Scientist: The target is ribonuclease VapC from Sphingobium: MTFSLDANTIIALFKGNKQVWKNLERHSTLDCVVSSIVMHELYFGAFNSARVKENLDRIGALRFEVVDFARGDSRTAGEVRTNLARIGKPIGPLDTLIAGQALARGFTVITRNIREFSRVEGLSFENWED

The starting minibinder is: MSLMEKAKEVAKKVKKIAKKTGKSPVDVAEEIEKEFEKAEKKSGKETKKTREIRDAIRLSFIGLYFDQ

Modelled complex:
């Protein structure tokens, strides 16, 4: 089983969140990946912070596999976006990309945004901060 | 010992080696990670113990930044 960690989960990991670390112990770092979409969010946060170099160094310290957003991910994300629009319950545009990739690849999304990701039919998700 | 505690312990050892050798802590951690991966690859066999050590090494990079 492969777990796709969202940006908030990675930030919680850096802050020493005990539940996130306990869940990593249960599942191993080899079972965890980070979408390039999430990497983009982390880099945005770093460049938009008071401590740019320090936060870039933290991102560089991540040893999780990074999964590029590919053509097949794009197709599934387009379907997710369309389905959510049809039911009048859109989620954030970056979250749509993350969910589409997870569905295409069979990942479980790790996020505290359970309410939004629960709107995506067929998606597996967990909150590791609880 | 929790995974976080193991990762912090590895990070402490990394910092000591870095001070002794004049290398950056990240470079030392990368060397340790590569040596462990070299020993692990081509074995094809993963045990619970080797998985725990690998996770502690990989997460020790985060441990280098806990005490900010």

All binding outcomes here are predictions, drawn from computed structures of the complex rather than measurements.

How does the mutant with M1Y, R51Q, F61Q and I62V fare?

Colleague: It comes out behind in the prediction, and docks differently. Binder R51, F61 and I62 originally meet target S28, A61/R63 and L13/F14, respectively. Now Q51 hydrogen-bonds to target E116, Q61 to target N8 and R112, and V62 lies against target I11 and L42. Y1 makes no lasting contact.

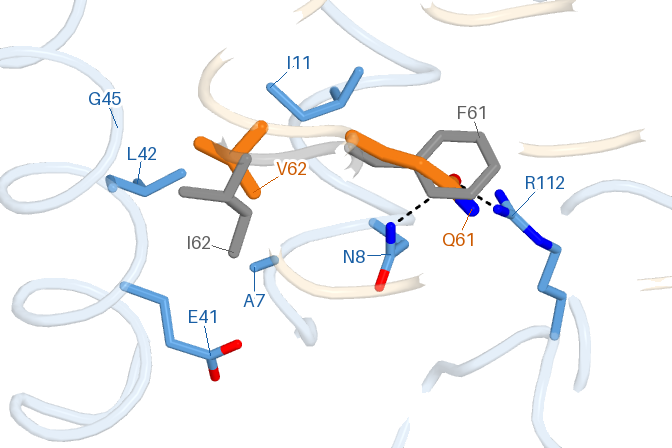
I62V and F61Q near target N8, I11, L42 and R112, with the old binder overlaid on the new pose (old side chains gray, new orange, target blue). The close-ups each come from a single predicted structure, whose polar contacts are dashed; the text counts only contacts that most of the models share.

Scientist: What about S2A, L3Y and D55H?

Colleague: Far behind, with no reliable placement on the target. In the template, our best design so far, L3 rests on target W21, L24 and E25, while D55 hydrogen-bonds to target S28 and T29. Histidine may suit those hydroxyls less well than a compact carboxylate.

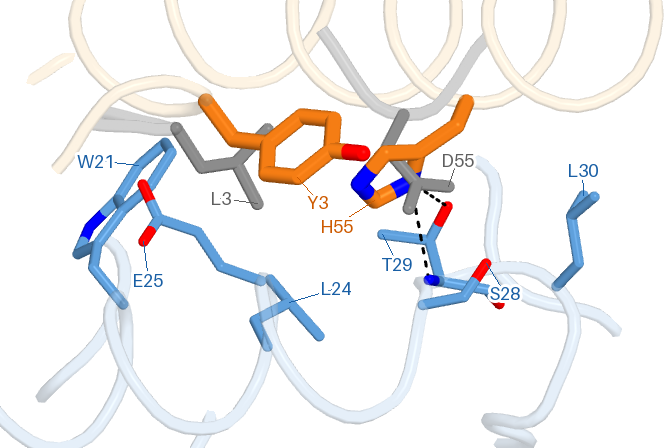
D55H and L3Y beside target W21, L24, S28 and T29.

Scientist: And L3W, D55T, R58T and F61L?

Colleague: This also falls far behind, and its docking is uncertain. Besides changing L3 and D55, it removes binder R58, which hydrogen-bonds to target T29 and the R63 backbone. The threonines may be unable to reproduce that network.

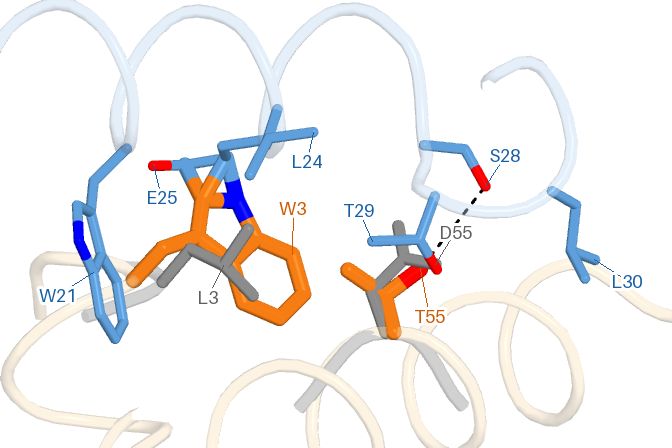
D55T and L3W near target W21, E25, S28 and T29.

Scientist: What happens with E33W and L59V?

Colleague: The prediction puts it far behind, without a clear binding mode. Tryptophan cannot keep E33's salt bridge to target R63, and valine may fall short of target W21, L24 and T29, which L59 reaches from binder helix 3.

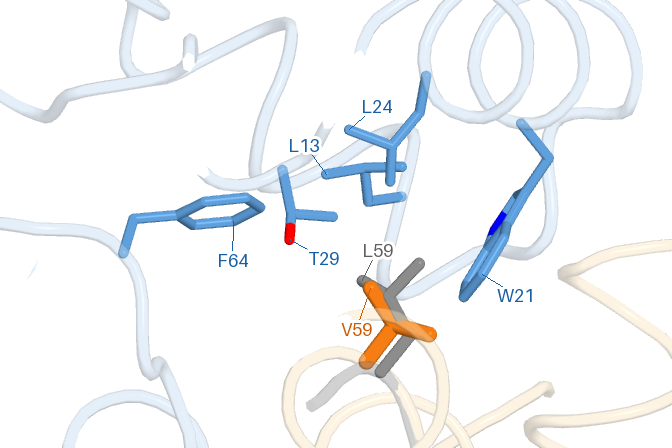
L59V among target W21, L24 and T29.

Scientist: S2T with L59N?

Colleague: Far behind, and no dependable complex emerges. Binder S2 only grazes target E25, so the likelier cause is polar asparagine replacing leucine against the hydrophobic target residues W21 and L24.

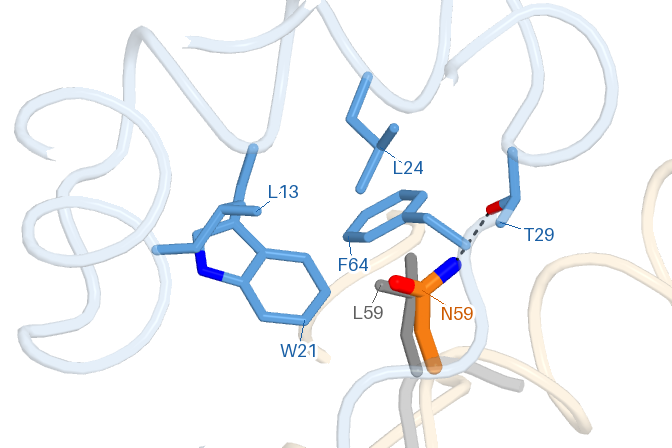
L59N facing target W21, L24 and T29.

Scientist: And S2T with Y65L?

Colleague: That comes out ahead and becomes the template. T2 still grazes target E25. On helix 3, Y65 lies against target D57, R58 and A61, whereas L65 here keeps only D57; binder F66 also loses target W21. These contacts don't explain the gain.

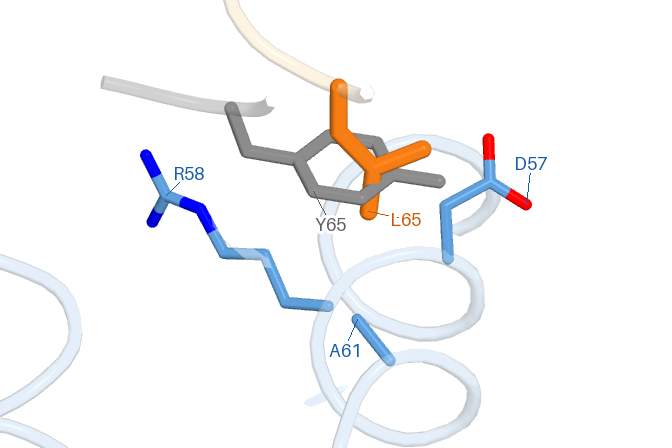
Y65L beside target D57, R58 and A61.

Scientist: How do E33A, R58P and F61W do?

Colleague: They land far behind, with no trustworthy placement. The salt bridge from binder E33 to target R63 goes, as does the hydrogen-bonding side chain of binder R58. Proline, lacking a backbone NH, may also distort helix 3 here.

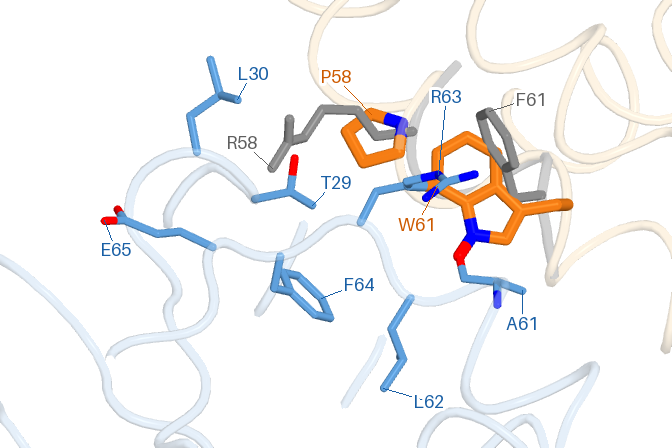
R58P and F61W near target T29, A61 and R63.

Scientist: What of A7S, F61W and F66Y?

Colleague: Far behind in the prediction. S7 keeps alanine's contact with target W21. W61 adds target F14 and L62 to the old A61 and R63 contacts, and Y66 trades target R58 for hydrogen bonds to the target's F14 and K15 backbone. The added contacts leave the loss unexplained.

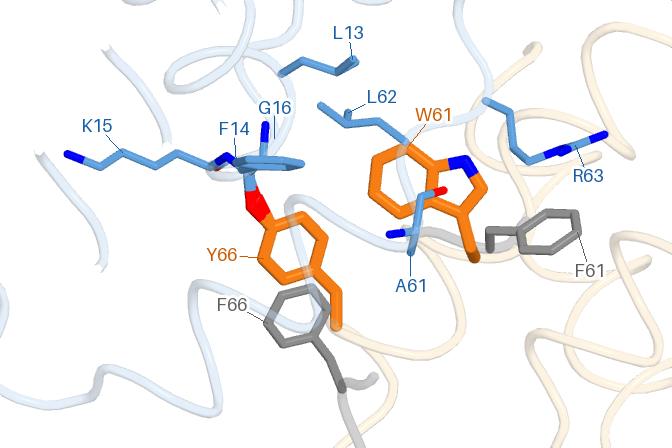
F61W and F66Y with target F14, K15, A61 and R63.

Scientist: Suppose we take R54M and I62N.

Colleague: The mutant trails far behind, its position unresolved. The template's R54 leans on target L30, and I62 on target L13 and F14. Asparagine is probably a poor partner for that nonpolar pair, though R54M may contribute.

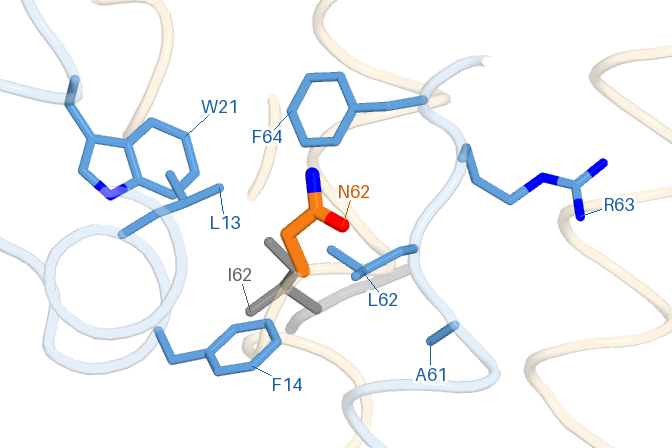
I62N next to target L13 and F14.

Scientist: E33H and R58P?

Colleague: Far behind, with no convincing docking. Binder E33 and R58 both hold target R63 in the template. Histidine lacks the negative charge for the salt bridge, and proline cannot donate arginine's hydrogen bonds.

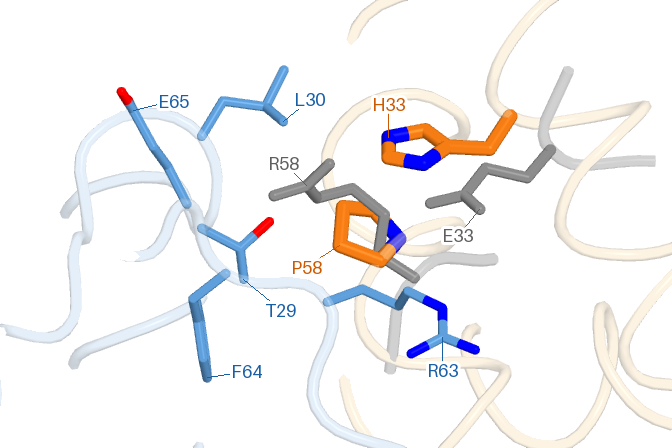
R58P and E33H around target T29 and R63.

Scientist: Where do M4K, R58Y and F66I leave us?

Colleague: Far behind the template. K4, like methionine, contacts target W21, and it hydrogen-bonds to the target's G16 backbone. Y58 stays against target R63 but loses arginine's hydrogen bonds, while I66 leaves target R58 and merely brushes target L13, F14 and W21. Either loss could matter.

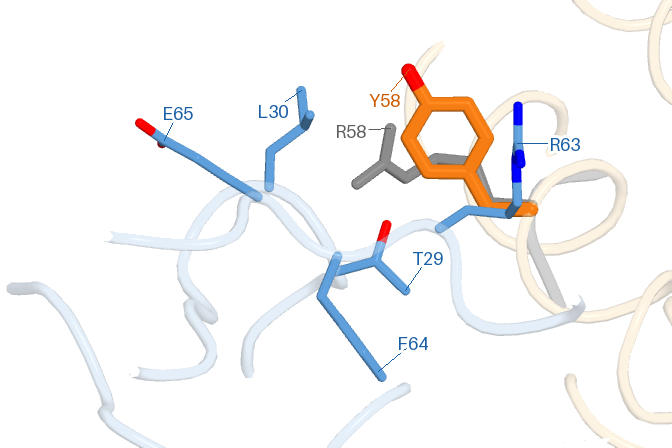
R58Y near target T29, L30 and R63.

Scientist: What about E46P, G63A and F66M?

Colleague: This mutant comes out ahead, and all three mutations carry forward. Flexible M66 reaches target W21, whereas F66 rests on target R58, and binder I62 gains target A61. P46 and A63 make no lasting target contact, but might stiffen their loop and helix, respectively. The credit can't be divided.

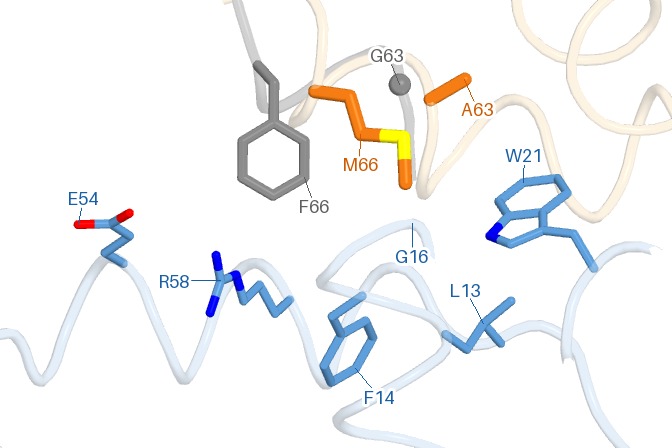
F66M and G63A with target W21 and R58.

Scientist: And K6L with P25T?

Colleague: About level, so the template stays. These positions, on helices 1 and 2, have no steady target contact before or after. Binder E52 comes near the like-charged target E25, with no evident net cost.

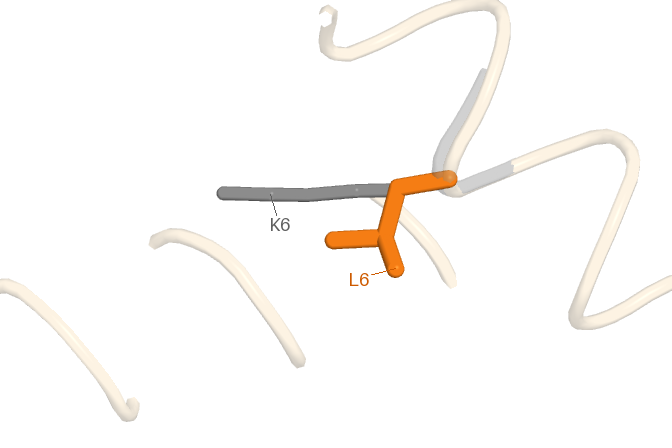
K6L, with no target residue close enough to draw.

Scientist: How about E33Y, D55R, L59H and L65N?

Colleague: It comes out far behind, lacking a credible binding mode. Both acids that engage target R63, S28 and T29 are gone. The leucines meeting target W21/L24 and D57/R58 also turn polar, so several causes are plausible.

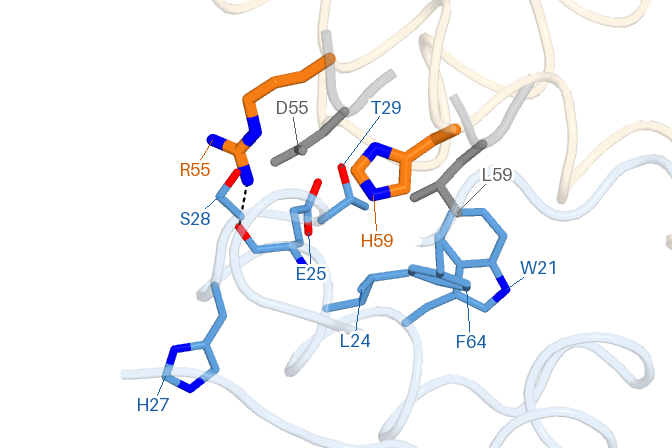
D55R and L59H facing target W21, L24, S28 and T29.

Scientist: What do K13E, E52L, F61P and L64V give?

Colleague: A mutant that moves ahead in the prediction and becomes the template. L52 rests against target E25, where E52 has no steady contact; removing an acid near another acid may help. P61 keeps target A61 but drops R63, and binder R58 shifts its packing from target R63 to L30. Positions 13 and 64 remain off the interface. Proline is tolerated in this helix position, but isn't necessarily the benefit.

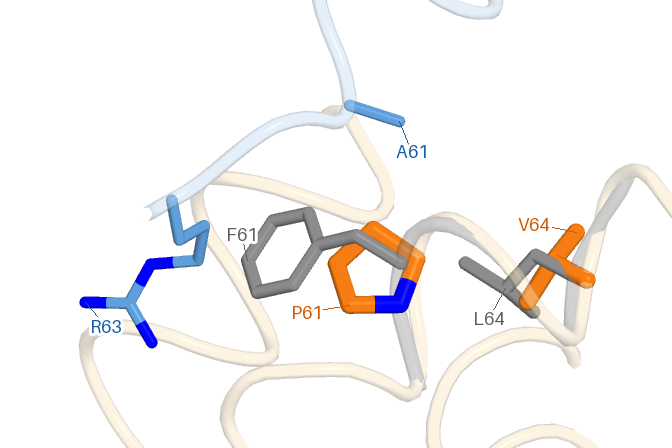
F61P and L64V near target A61 and R63.

Scientist: A7P and L59Y?

Colleague: Far behind, with its docking in doubt. Binder A7 and L59 both touch target W21 in the template. Proline may disrupt helix 1, and tyrosine may crowd that shared patch.

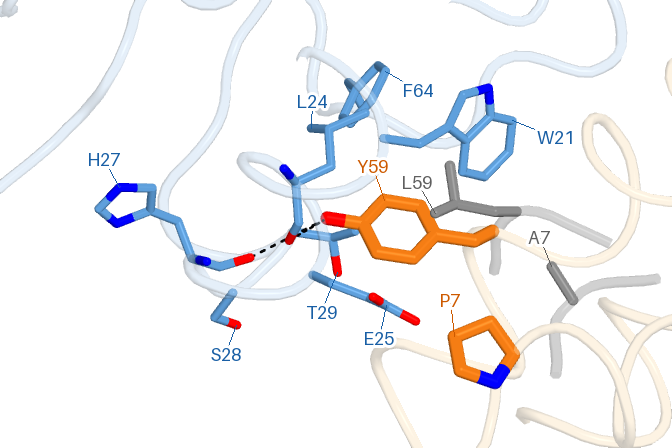
L59Y and A7P around target W21, L24 and T29.

Scientist: What if L59Y comes with V26F and R51Q?

Colleague: That too ends up far behind. Y59 keeps leucine's partners, adds target F64 and hydrogen-bonds to target T29. However, binder D55 loses target S28 and its bond to the T29 backbone, suggesting the ring disturbs that network. Q51 only skims target S28, where R51 rests, and F26 retains valine's contact with target A61.

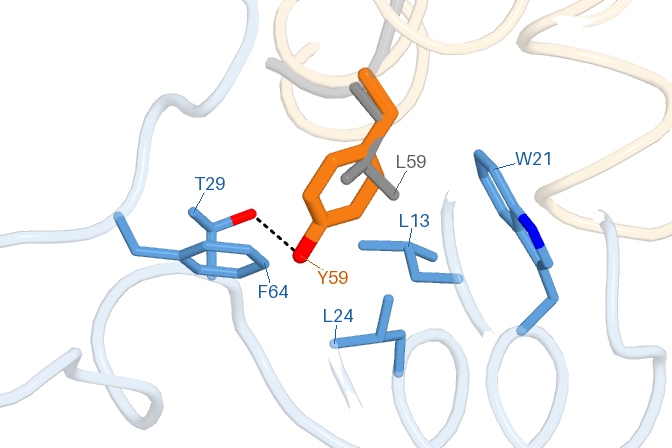
L59Y among target W21, L24, T29 and F64.

Scientist: How does E30D with R58F compare?

Colleague: Roughly even, and neither is kept. F58 loses arginine's hydrogen bond to target T29, but lies against target T29, R63 and F64, with a backbone hydrogen bond to R63. D30 turns E30's packing against target R63 into a salt bridge, which may compensate.

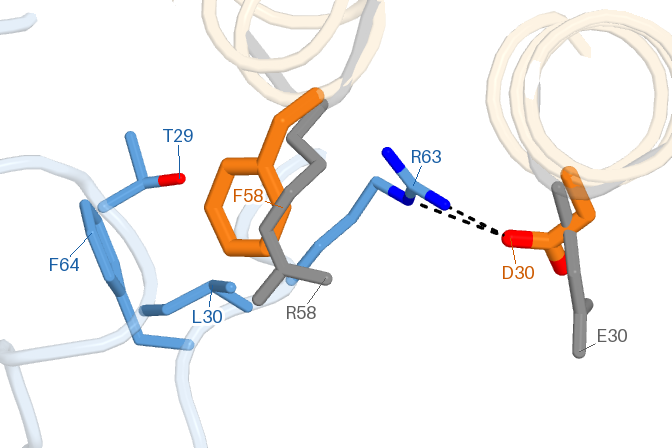
R58F and E30D beside target T29, R63 and F64.

Scientist: And L3N, E33Q, I62T and M66W?

Colleague: The prediction leaves it far behind, with no settled placement. Binder L3 and I62, which cover target W21/L24 and L13/F14, become polar. Q33 lacks the charge to pair with target R63, and W66 may be too bulky where methionine meets target W21.

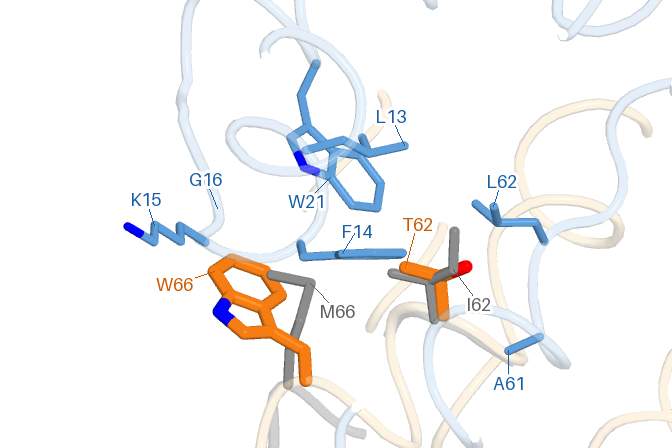
I62T and M66W near target L13, F14 and W21.

Scientist: Which design is best overall?

Colleague: The template carrying S2T, K13E, E46P, E52L, F61P, G63A, L64V, Y65L and F66M. It comes out far ahead of the start in the prediction, with a confidently modeled interface: MTLMEKAKEVAKEVKKIAKKTGKSPVDVAEEIEKEFEKAEKKSGKPTKKTRLIRDAIRLSPIAVLMDQ

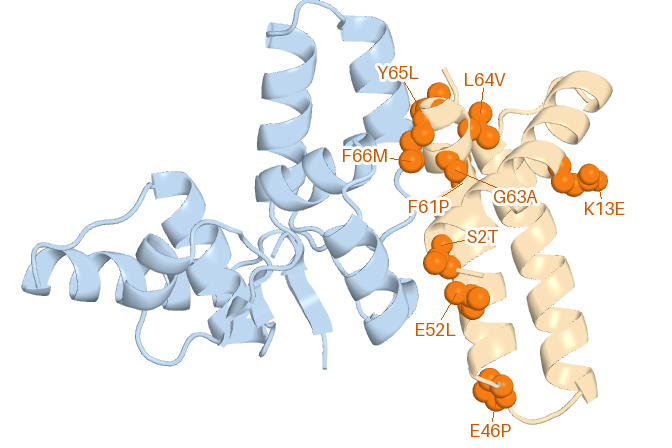
The final complex, with the target pale blue, the binder pale orange and side chains that differ from the start as orange spheres.

Scientist: So what does this target want from a binder?

Colleague: The predictions favor moderately sized nonpolar side chains over target L13, F14, W21 and L24, supplied by binder L3, M4, L59, I62 and M66, with small A7 alongside. Around that patch, they favor binder D55 hydrogen-bonding to target S28 and T29, and binder E33 pairing with target R63. Arginine suits binder position 58, though phenylalanine does about as well alongside E30D. Leucines at binder positions 52 and 65 belong to improved mutants, and positions 61 and 65 need no aromatic ring.

They disfavor mutants that replace binder E33 or D55, make positions 3, 59 or 62 polar, put large rings at 3 or 59, or place proline at 7 or 58. Since every mutant combines mutations, these preferences are inferences. Preserving the hydrophobic patch together with its polar border appears to matter more than adding contacts.